Client: What is the target, and where does the binder sit?

Consultant: It is an alpha/beta hydrolase from Streptomyces. The site spans several helices and nearby loops, with a hydrophobic patch bordered by charged side chains.

Client: Here is the target sequence: MLRHVGTDDAARDLDILRAPLGERKLTYLGWSYGTSLGTSYAEQFPRRVRAMVLDGAIDPSLDWRQRVLSQSAGFRRSVDDYAERCKEIAGDRCPGRTPGEIRALIERLYQRAEREPLPVAEDSSYAEYGGMDATAVLDAVSMAMYTPEDRWEPLSEALWEADRGDATKLGALGDEEGTESEDTDTTEGEGQEDTSPGASEPPAVPADNGDAALTAVNCLDVPHPRSVRPYWDALAPADKAAGVYGTAGVTAELTCRDWPSGERRPHKVAAEGVPPVLVVGTTGDPSTPYAEAVSLAEQFPAGMLLTYEGLGHTAYGRGDACVTAKVDAYLVKLERVAPGATC

And here is the starting design, a helical minibinder of 93 residues: MKEKQRRAYRRVYRYATFATDFLMAAKFDLRKNPDDDEIRKELEEELEVFEEIYEFARKKAEKLKKSGVDTKELEKRLKKFKKLLDFLKELLK

Predicted structure:
């Protein structure tokens, strides 16, 4: 059962669904994990693609260690971008006057949390753990990198208050209040499941099946070591490359240790005969770094790259008129995107 | 704290966190499948690696303590690590 829920299997299921829907050729738009699904579809069924957009690219040539390092470097770079551009978004509410002061504040908070959890109010979800430890601080900061337009102003306030001895808002920012919590009465009963908002929506399976299915496809798409030693050996290089973001990334991959191996392996795209595929890369993407978009576009036979000079995870559907116009023109009219196109 | 001491402190903190996360997951897997011989065999082999990790981290924490670094939080995490390690070793007997 589990070995048949990987990306290649999901792409075959997508092709099976295409025919009853009356679609001779697939028009596809994928975000994040949906870029792996789309790539696999293009590899297995290149002549059945009409148009394909891959936004927030995942490079299929990376092994598990390279994936960790790529993503970890992306998060580290995004935190640097926060420090550099905080004034543009949060103005006088920035927790420091200069990028250097903001970086120093974040490092100071992390060092404090390594020595003793940061204090929180009694009604915080972190109160039962004695406060926010270093892992919790890292998670909260990292989660804010996905949507700067929504999260950087609250992050700035949370960091300022945490530096002054109250991490309650930082803890709240790190909580996955999730899927239905936008309403007024959403604060109770939050046994938050790890729904990965950056992954593509699961195929048409029930929501209560989503976390297990997403974990299965992520773990099956690249081989993970079953023994602990390769993960242990990866900690020092990851720390060197991306600091705490690197070591946290390696630790997170332990979830995949016990999953059966899928058939998919690290590889260059092999999609001979596919029409031009459009890859969209955001230069400040924390979890699907721009370099992976460049690499993926280069691997497709006639791959196109649209560069979005912006922040956050993905680009299409986030309100940028230039990205919208170019992607829509390609999806509707098959208009090509020129080399070096930038929004 | 000197920069070298800070890096060593952080490394021990991360090693103890890594080991605790792994051993907690292994405890869950063994409880779910208590008589699975493959899970038990793999865990026995991995516990040998964690013994090495524990000793490495313990020695580094002692060195930091002798140099004047406050290691109370490291010791607390290493104690949790050691407890999980010993629990799983006993459970596999």
């Amino acid at each position: 059962m589990l070995r048949h829920v990987g990306t290649d299997d999901a792409a075959r299921d997508l092709d099976i669904l295409r025919a009853p829907l009356g679609e001779r050729k697939l028009t596809y738009l994928g975000w994040s994990y949906g870029t792996s699904l789309g790539t696999s579809y293009a590899e297995q069924f290149p002549r059945r693609v009409r148009a394909m957009v891959l936004d927030g690219a995942i490079d299929p040539s990376l092994d598990w260690r390279q994936r960790v390092l790529s993503q970890s470097a992306g998060f580290r770079r995004s935190v640097d971008d926060y420090a550099e551009r905080c004034k543009e978004i949060a103005g006088d509410r920035c927790p420091g006057r200069t990028p250097g002061e903001i970086r120093a504040l974040i490092e100071r908070l992390y060092q404090r949390a390594e020595r003793e959890p940061l204090p929180v109010a009694e009604d915080s979800s972190y109160a039962e753990y004695g406060g926010m430890d270093a892992t919790a601080v890292l998670d909260a900061v990292s989660m804010a990198m996905y949507t700067p337009e929504d999260r950087w102003e609250p992050l700035s306030e949370a960091l300022w208050e945490a530096d002054r001895g109250d991490a309650t808002k930082l803890g709240a920012l790190g909580d996955e209040e999730g899927t239905e919590s936008e309403d007024t009465d959403t604060t109770e009963g939050e046994g938050q499941e790890d729904t990965s908002p950056g992954a593509s929506e699961p195929p048409a399976v029930p929501a209560d099946n989503g976390d297990a299915a997403l974990t299965a496809v992520n773990c099956l798409d690249v081989p993970h070591p079953r023994s602990v030693r390769p993960y242990w050996d990866a900690l020092a290089p990851a720390d060197k490359a991306a600091g705490v973001y690197g070591t946290a990334g390696v630790t997170a991959e332990l979830t995949c240790r016990d999953w059966p191996s899928g058939e998919r392996r690290p590889h260059k795209v092999a999609a001979e005969g596919v029409p031009p595929v459009l890859v969209v890369g955001t230069t400040g993407d924390p979890s699907t770094p721009y370099a992976e978009a460049v690499s993926l576009a280069e691997q497709f036979p006639a791959g196109m790259l649209l560069t979005y000079e912006g922040l956050g995870h993905t680009a299409y559907g986030r309100g940028d008129a230039c990205v919208t116009a170019k992607v829509d023109a390609y999806l509707v009219k098959l208009e090509r995107v020129a080399p070096g196109a930038t929004c | 704290m000197k920069e070298k001491q800070r890096r060593a402190y952080r490394r021990v903190y991360r090693y103890a966190t890594f080991a605790t996360d792994f051993l907690m997951a292994a405890k869950f897997d063994l409880r779910k499948n208590p008589d699975d011989d493959e899970i038990r065999k793999e865990l026995e082999e991995e516990l040998e690696v964690f013994e090495e990790i524990y000793e490495f981290a313990r020695k580094k924490a002692e060195k930091l303590k002798k140099s004047g670094v406050d290691t109370k939080e490291l010791e607390k995490r290493l104690k949790k690590f050691k407890k999980l390690l010993d629990f799983l070793k006993e459970l596999l007997k």

How is each mutation judged?

Consultant: Each variant is compared with the parent, the best design so far. All structures and binding changes come from a model's assessment of the predicted interface, not from measurement.

Client: Trial 1 is Asp29Val/Glu42Tyr/Glu73Pro. How does it fare?

Consultant: It is strongly disfavored by the calculation. In the parent, binder Asp29 lies near the like charge of target Asp258, while Glu42 pairs with target Arg226 and Glu73 rests against target Arg115. The variant cannot be placed reliably. Losing a salt bridge or putting proline into helix 3 could outweigh any relief of repulsion.

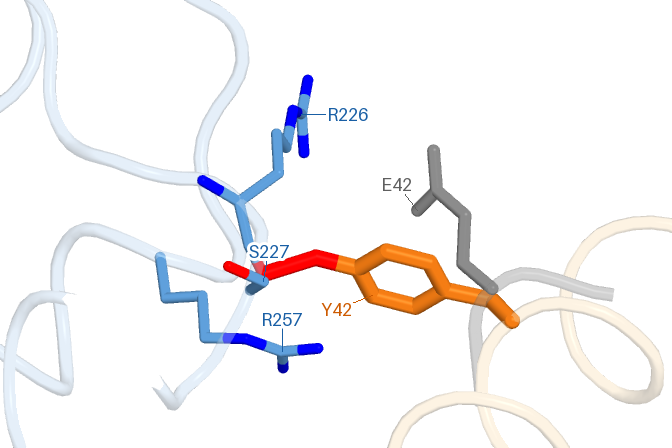
Glu42Tyr, with the old side chain gray, the new one orange, and target Arg226, Ser227 and Arg257 blue. These views use one predicted model apiece and draw its polar contacts as dashes; the text goes by what most predictions agree on, which may be fewer bonds.

Client: What about trial 2, Phe18Met/Glu46Gln/Glu52Gln?

Consultant: It is predicted to bind far more weakly. Binder Phe18, on helix 1, nestles among target Val228, Tyr231, Trp232, Leu235, Thr251 and Leu254. On helix 2, Glu46 and Glu52 pair with target Arg257 and Arg229. No dependable pose emerges. Methionine may fill that patch less well, and glutamines lack the charge, but these effects cannot be separated.

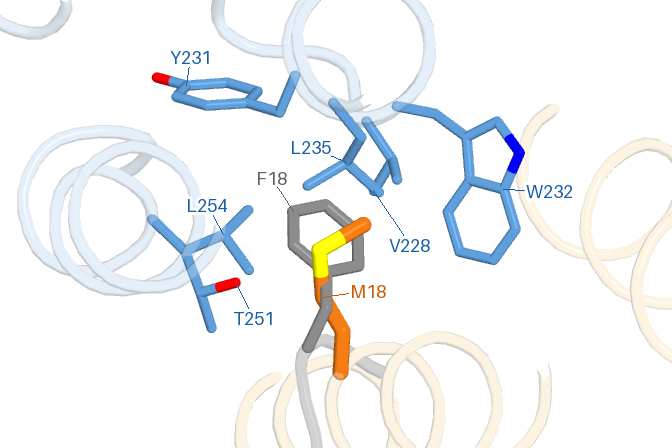
Phe18Met with target Val228, Tyr231, Trp232, Leu235, Thr251 and Leu254.

Client: And trial 3, Ile53Tyr?

Consultant: The calculation disfavors it. Either side chain on helix 2 lies against target Trp232, but with tyrosine the binder shifts. Among other changes, binder Tyr15 gains a hydrogen bond to the backbone of target Ala236, while binder Tyr9 loses one to the backbone of target Glu114. The larger ring may fit only by displacing the binder.

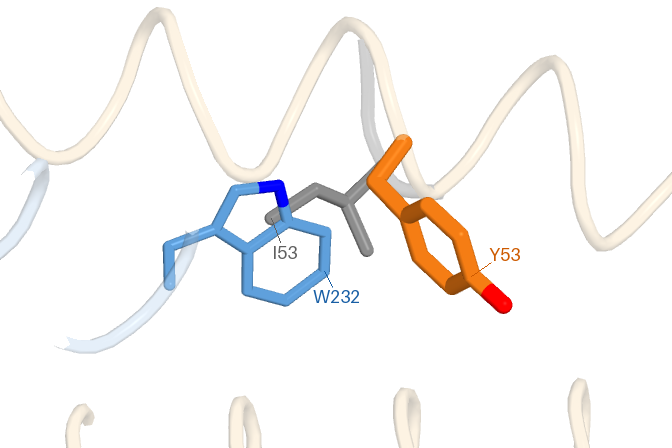
Ile53Tyr beside target Trp232, with the old binder laid onto the new pose.

Client: Trial 4 combines Arg10Ile/Arg77Lys. What happens?

Consultant: Weaker binding is predicted. Binder Arg10, on helix 1, forms salt bridges with target Glu107 and Glu114, and Arg77, on helix 3, forms one with target Asp133. Isoleucine cannot pair with acids, and lysine keeps the charge with less reach. Either might matter, though the variant's placement is uncertain.

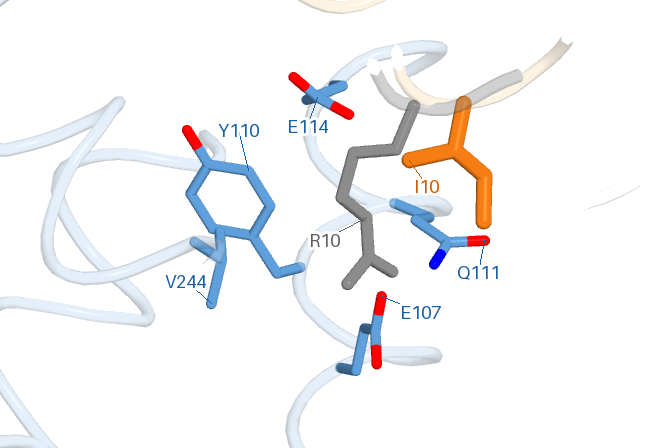
Arg10Ile with target Glu107, Tyr110, Gln111, Glu114 and Val244.

Client: How does trial 5, Arg10Met/Asp21Gln/Asp29His, compare?

Consultant: It is heavily disfavored by the calculation, with no trustworthy pose. Methionine might mimic binder Arg10's packing against target Tyr110 and Val244, but not its salt bridges. Further along helix 1, Asp21, which touches target Thr251, and Asp29 change too, so the loss cannot be assigned to one position.

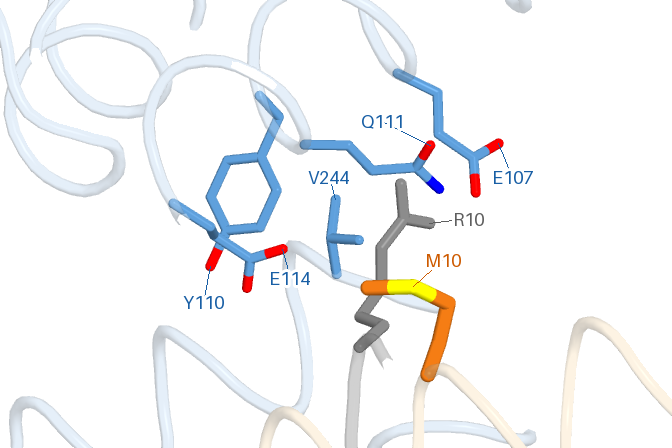
Arg10Met with target Glu107, Tyr110, Gln111, Glu114 and Val244.

Client: What does Arg10Glu/Tyr13Leu/Tyr15Glu do in trial 6?

Consultant: This variant is predicted to bind more weakly. In the parent, binder Tyr13 lies against target Glu114 and hydrogen-bonds to the backbone of target Ala134, while Tyr15 covers target Trp232 and Leu235. The new contacts are unresolved. Plausible costs are an acid facing acids, a missing hydroxyl and a charge beside hydrophobic surface.

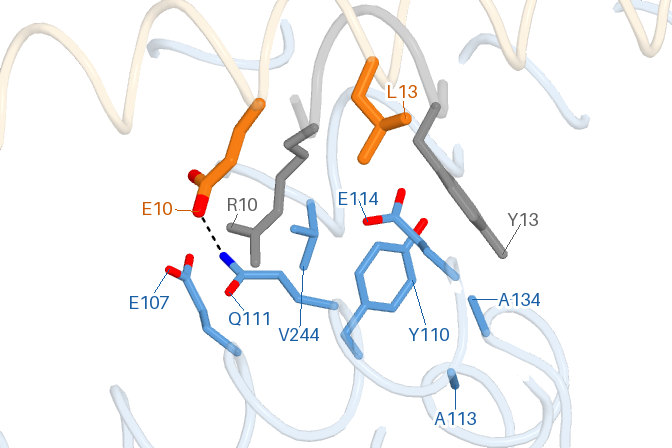
Arg10Glu/Tyr13Leu with target residues including Glu107, Tyr110, Glu114 and Ala134.

Client: Trial 7 is Arg6Gln alone. What is the result?

Consultant: It is disfavored by the calculation. Binder Arg6, early in helix 1, touches and hydrogen-bonds to target Gln111. Glutamine can also form hydrogen bonds, yet the variant has no reliable placement, which suggests that arginine's length or charge matters.

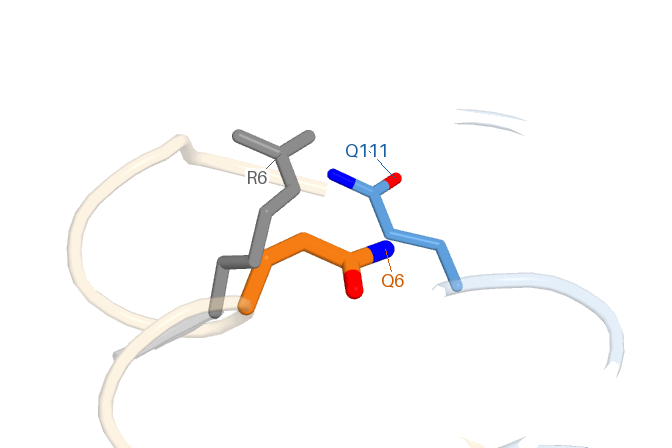
Arg6Gln beside target Gln111, with the variant laid onto the earlier design's pose.

Client: And trial 8, Tyr13Glu/Asp21Leu/Glu73His?

Consultant: Predicted binding is much weaker. The mutations alter the binder side chains that meet target Glu114, Ala134, Thr251 and Arg115. Glutamate at position 13 could repel target Glu114, but with simultaneous changes and no credible pose, that remains a guess.

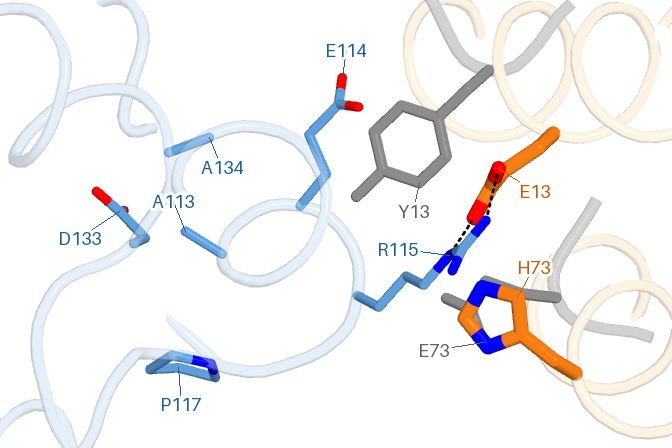
Tyr13Glu/Glu73His with target residues including Glu114, Arg115, Asp133 and Ala134.

Client: What about Arg6Thr in trial 9?

Consultant: The calculation disfavors it and leaves the pose uncertain. Threonine is probably too short to replace binder Arg6's contact with target Gln111. As with glutamine, the result fits a preference for a long, positive side chain.

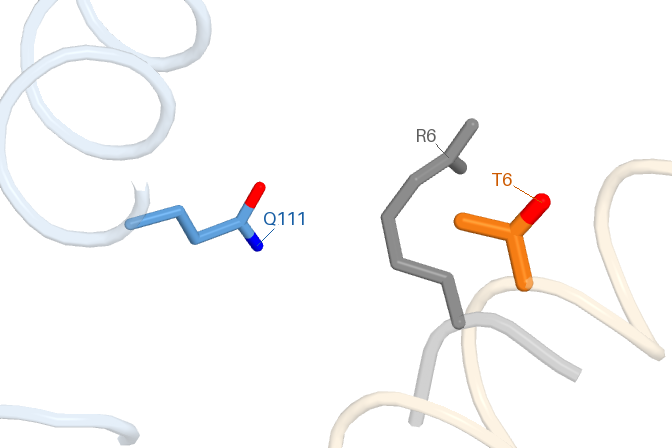
Arg6Thr beside target Gln111.

Client: Trial 10 is Glu46Asp. How does it fare?

Consultant: It is predicted to bind far more tightly and becomes the parent. Binder Glu46 touches target Val228 and pairs with target Arg257. The shorter aspartate lacks that salt bridge here, but contacts target Ser227 and Val228 and hydrogen-bonds to the latter's backbone. It may be capping the start of a target helix, where exposed backbone amides welcome a carboxylate. The gain comes despite binder Arg14 losing contact with target Thr247.

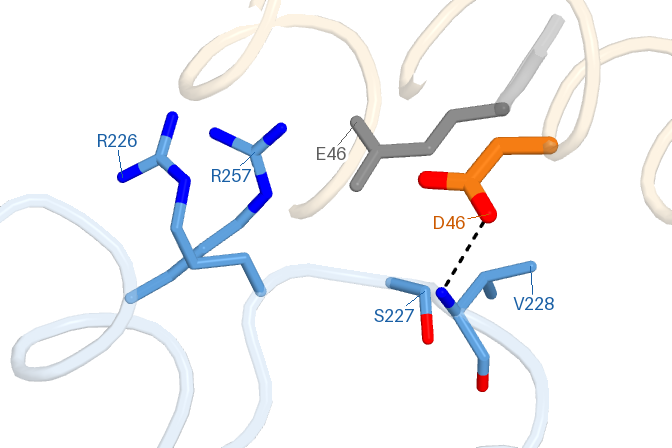
Glu46Asp with target Arg226, Ser227, Val228 and Arg257.

Client: Trial 11 adds Tyr9Gln/Tyr15Lys/Ala25His to that parent. What follows?

Consultant: Binding is predicted to weaken. On helix 1, Gln9 loses tyrosine's hold on target Glu114 and Arg115, and Lys15 keeps contact with target Trp232 but not Leu235. His25 reaches target Leu254, whereas alanine only grazes target Arg257 and Asp258. The binder shifts, gaining salt bridges elsewhere but breaking the one from its Arg10 to target Glu114. Lost aromatic packing is a plausible cause, though it is not isolated.

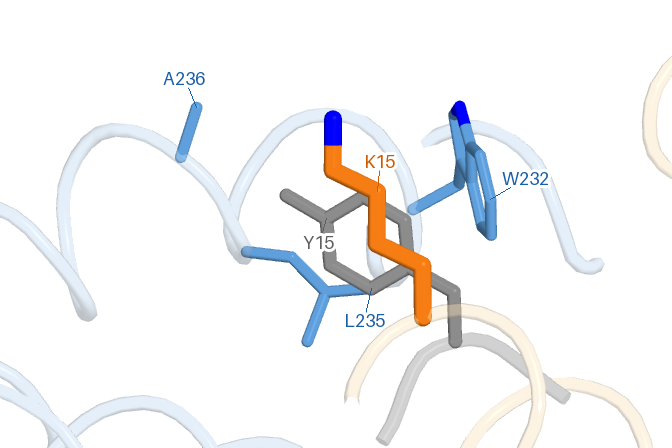
Tyr15Lys with target Trp232, Leu235 and Ala236.

Client: And trial 12, Phe22Gly/Phe50Tyr/Glu73Asp?

Consultant: It is favored by the calculation, and all three mutations pass into the parent. Binder Phe22 lies against target Ser227, Val228, Leu254 and Arg257; Gly22 instead offers that arginine a backbone hydrogen bond. Tyr50, on helix 2, keeps phenylalanine's contact with target Val228 and also hydrogen-bonds to Arg257. Binder Asp73 still touches target Arg115. Removing one ring may give Arg257 room to meet both polar partners, but no single mutation can take the credit.

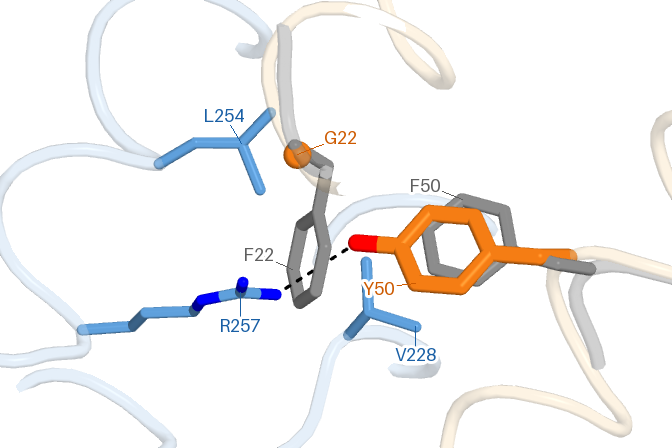
Phe22Gly/Phe50Tyr with target Val228, Leu254 and Arg257, the old binder laid onto the new pose.

Client: What happens with Ala25Phe/Asp73Glu in trial 13?

Consultant: Tighter binding is predicted, making this the parent. Where binder Ala25 scarcely reaches the target, phenylalanine settles against target Ala204, Val205, Leu254 and Thr255. Position 73 returns to glutamate, still against target Arg115. Binder Met24 and Lys27 also engage a target loop, the lysine pairing with its Asp194. The broader interface may explain the gain, although the two mutations come together.

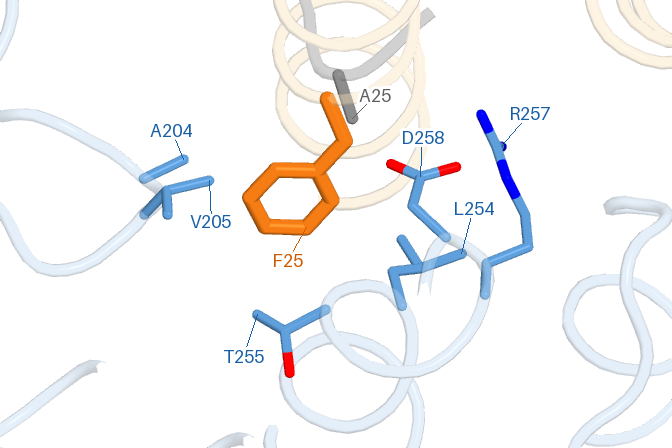
Ala25Phe with target residues including Ala204, Val205, Leu254 and Thr255.

Client: And trial 14, Phe25Val?

Consultant: Predicted binding is essentially unchanged, so the parent keeps Phe25. Valine gives up the ring's packing and only brushes target Leu254, Thr255 and Asp258. The contacts do not explain the tie, which cautions against crediting the previous gain to the ring itself.

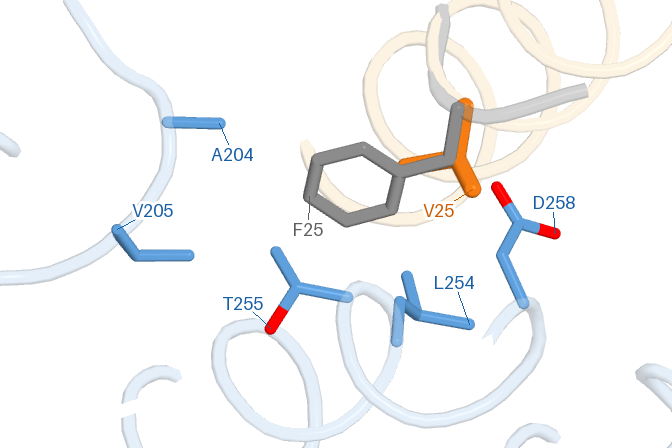
Phe25Val with target Ala204, Val205, Leu254, Thr255 and Asp258.

Client: Which design is best overall?

Consultant: The one from trial 13, which carries Phe22Gly/Ala25Phe/Glu46Asp/Phe50Tyr. Its interface is modelled with confidence, and it is predicted to bind far more tightly than the starting design. Its sequence is: MKEKQRRAYRRVYRYATFATDGLMFAKFDLRKNPDDDEIRKELEEDLEVYEEIYEFARKKAEKLKKSGVDTKELEKRLKKFKKLLDFLKELLK

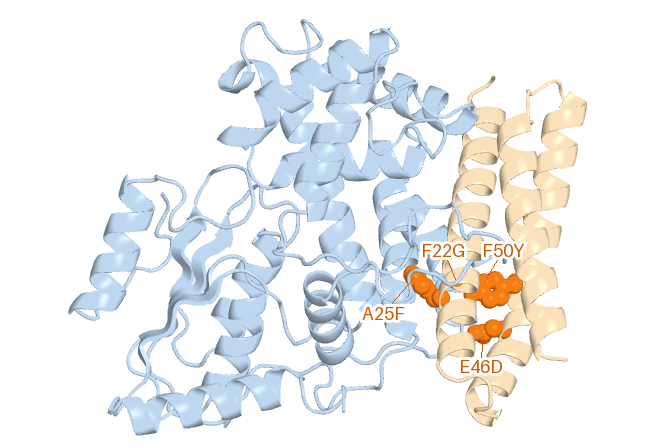
The whole final complex, with the target pale blue, the binder pale orange and side chains that differ from the start as orange spheres.

Client: So what does this target want from a binder?

Consultant: The predictions most clearly favor aspartate at binder position 46, a short acid that meets the backbone of target Val228 and, in the final model, also pairs with target Arg257. They favor Gly22 and Tyr50, introduced together, as hydrogen-bond partners for that arginine. Position 25 accepts phenylalanine or valine about equally.

The modelled interface also rests on binder Phe18 and Tyr15 in the hydrophobic patch, Tyr9 and Tyr13 beside target Glu114, and Arg6 and Arg10 facing the target's acids. The predictions favor keeping these aromatic and positive side chains, though only Arg6 is changed on its own. They argue against shorter, neutral residues at position 6 and against enlarging Ile53 to tyrosine. Less directly, they argue against acids at binder positions 10, 13 and 15, and against proline within helix 3.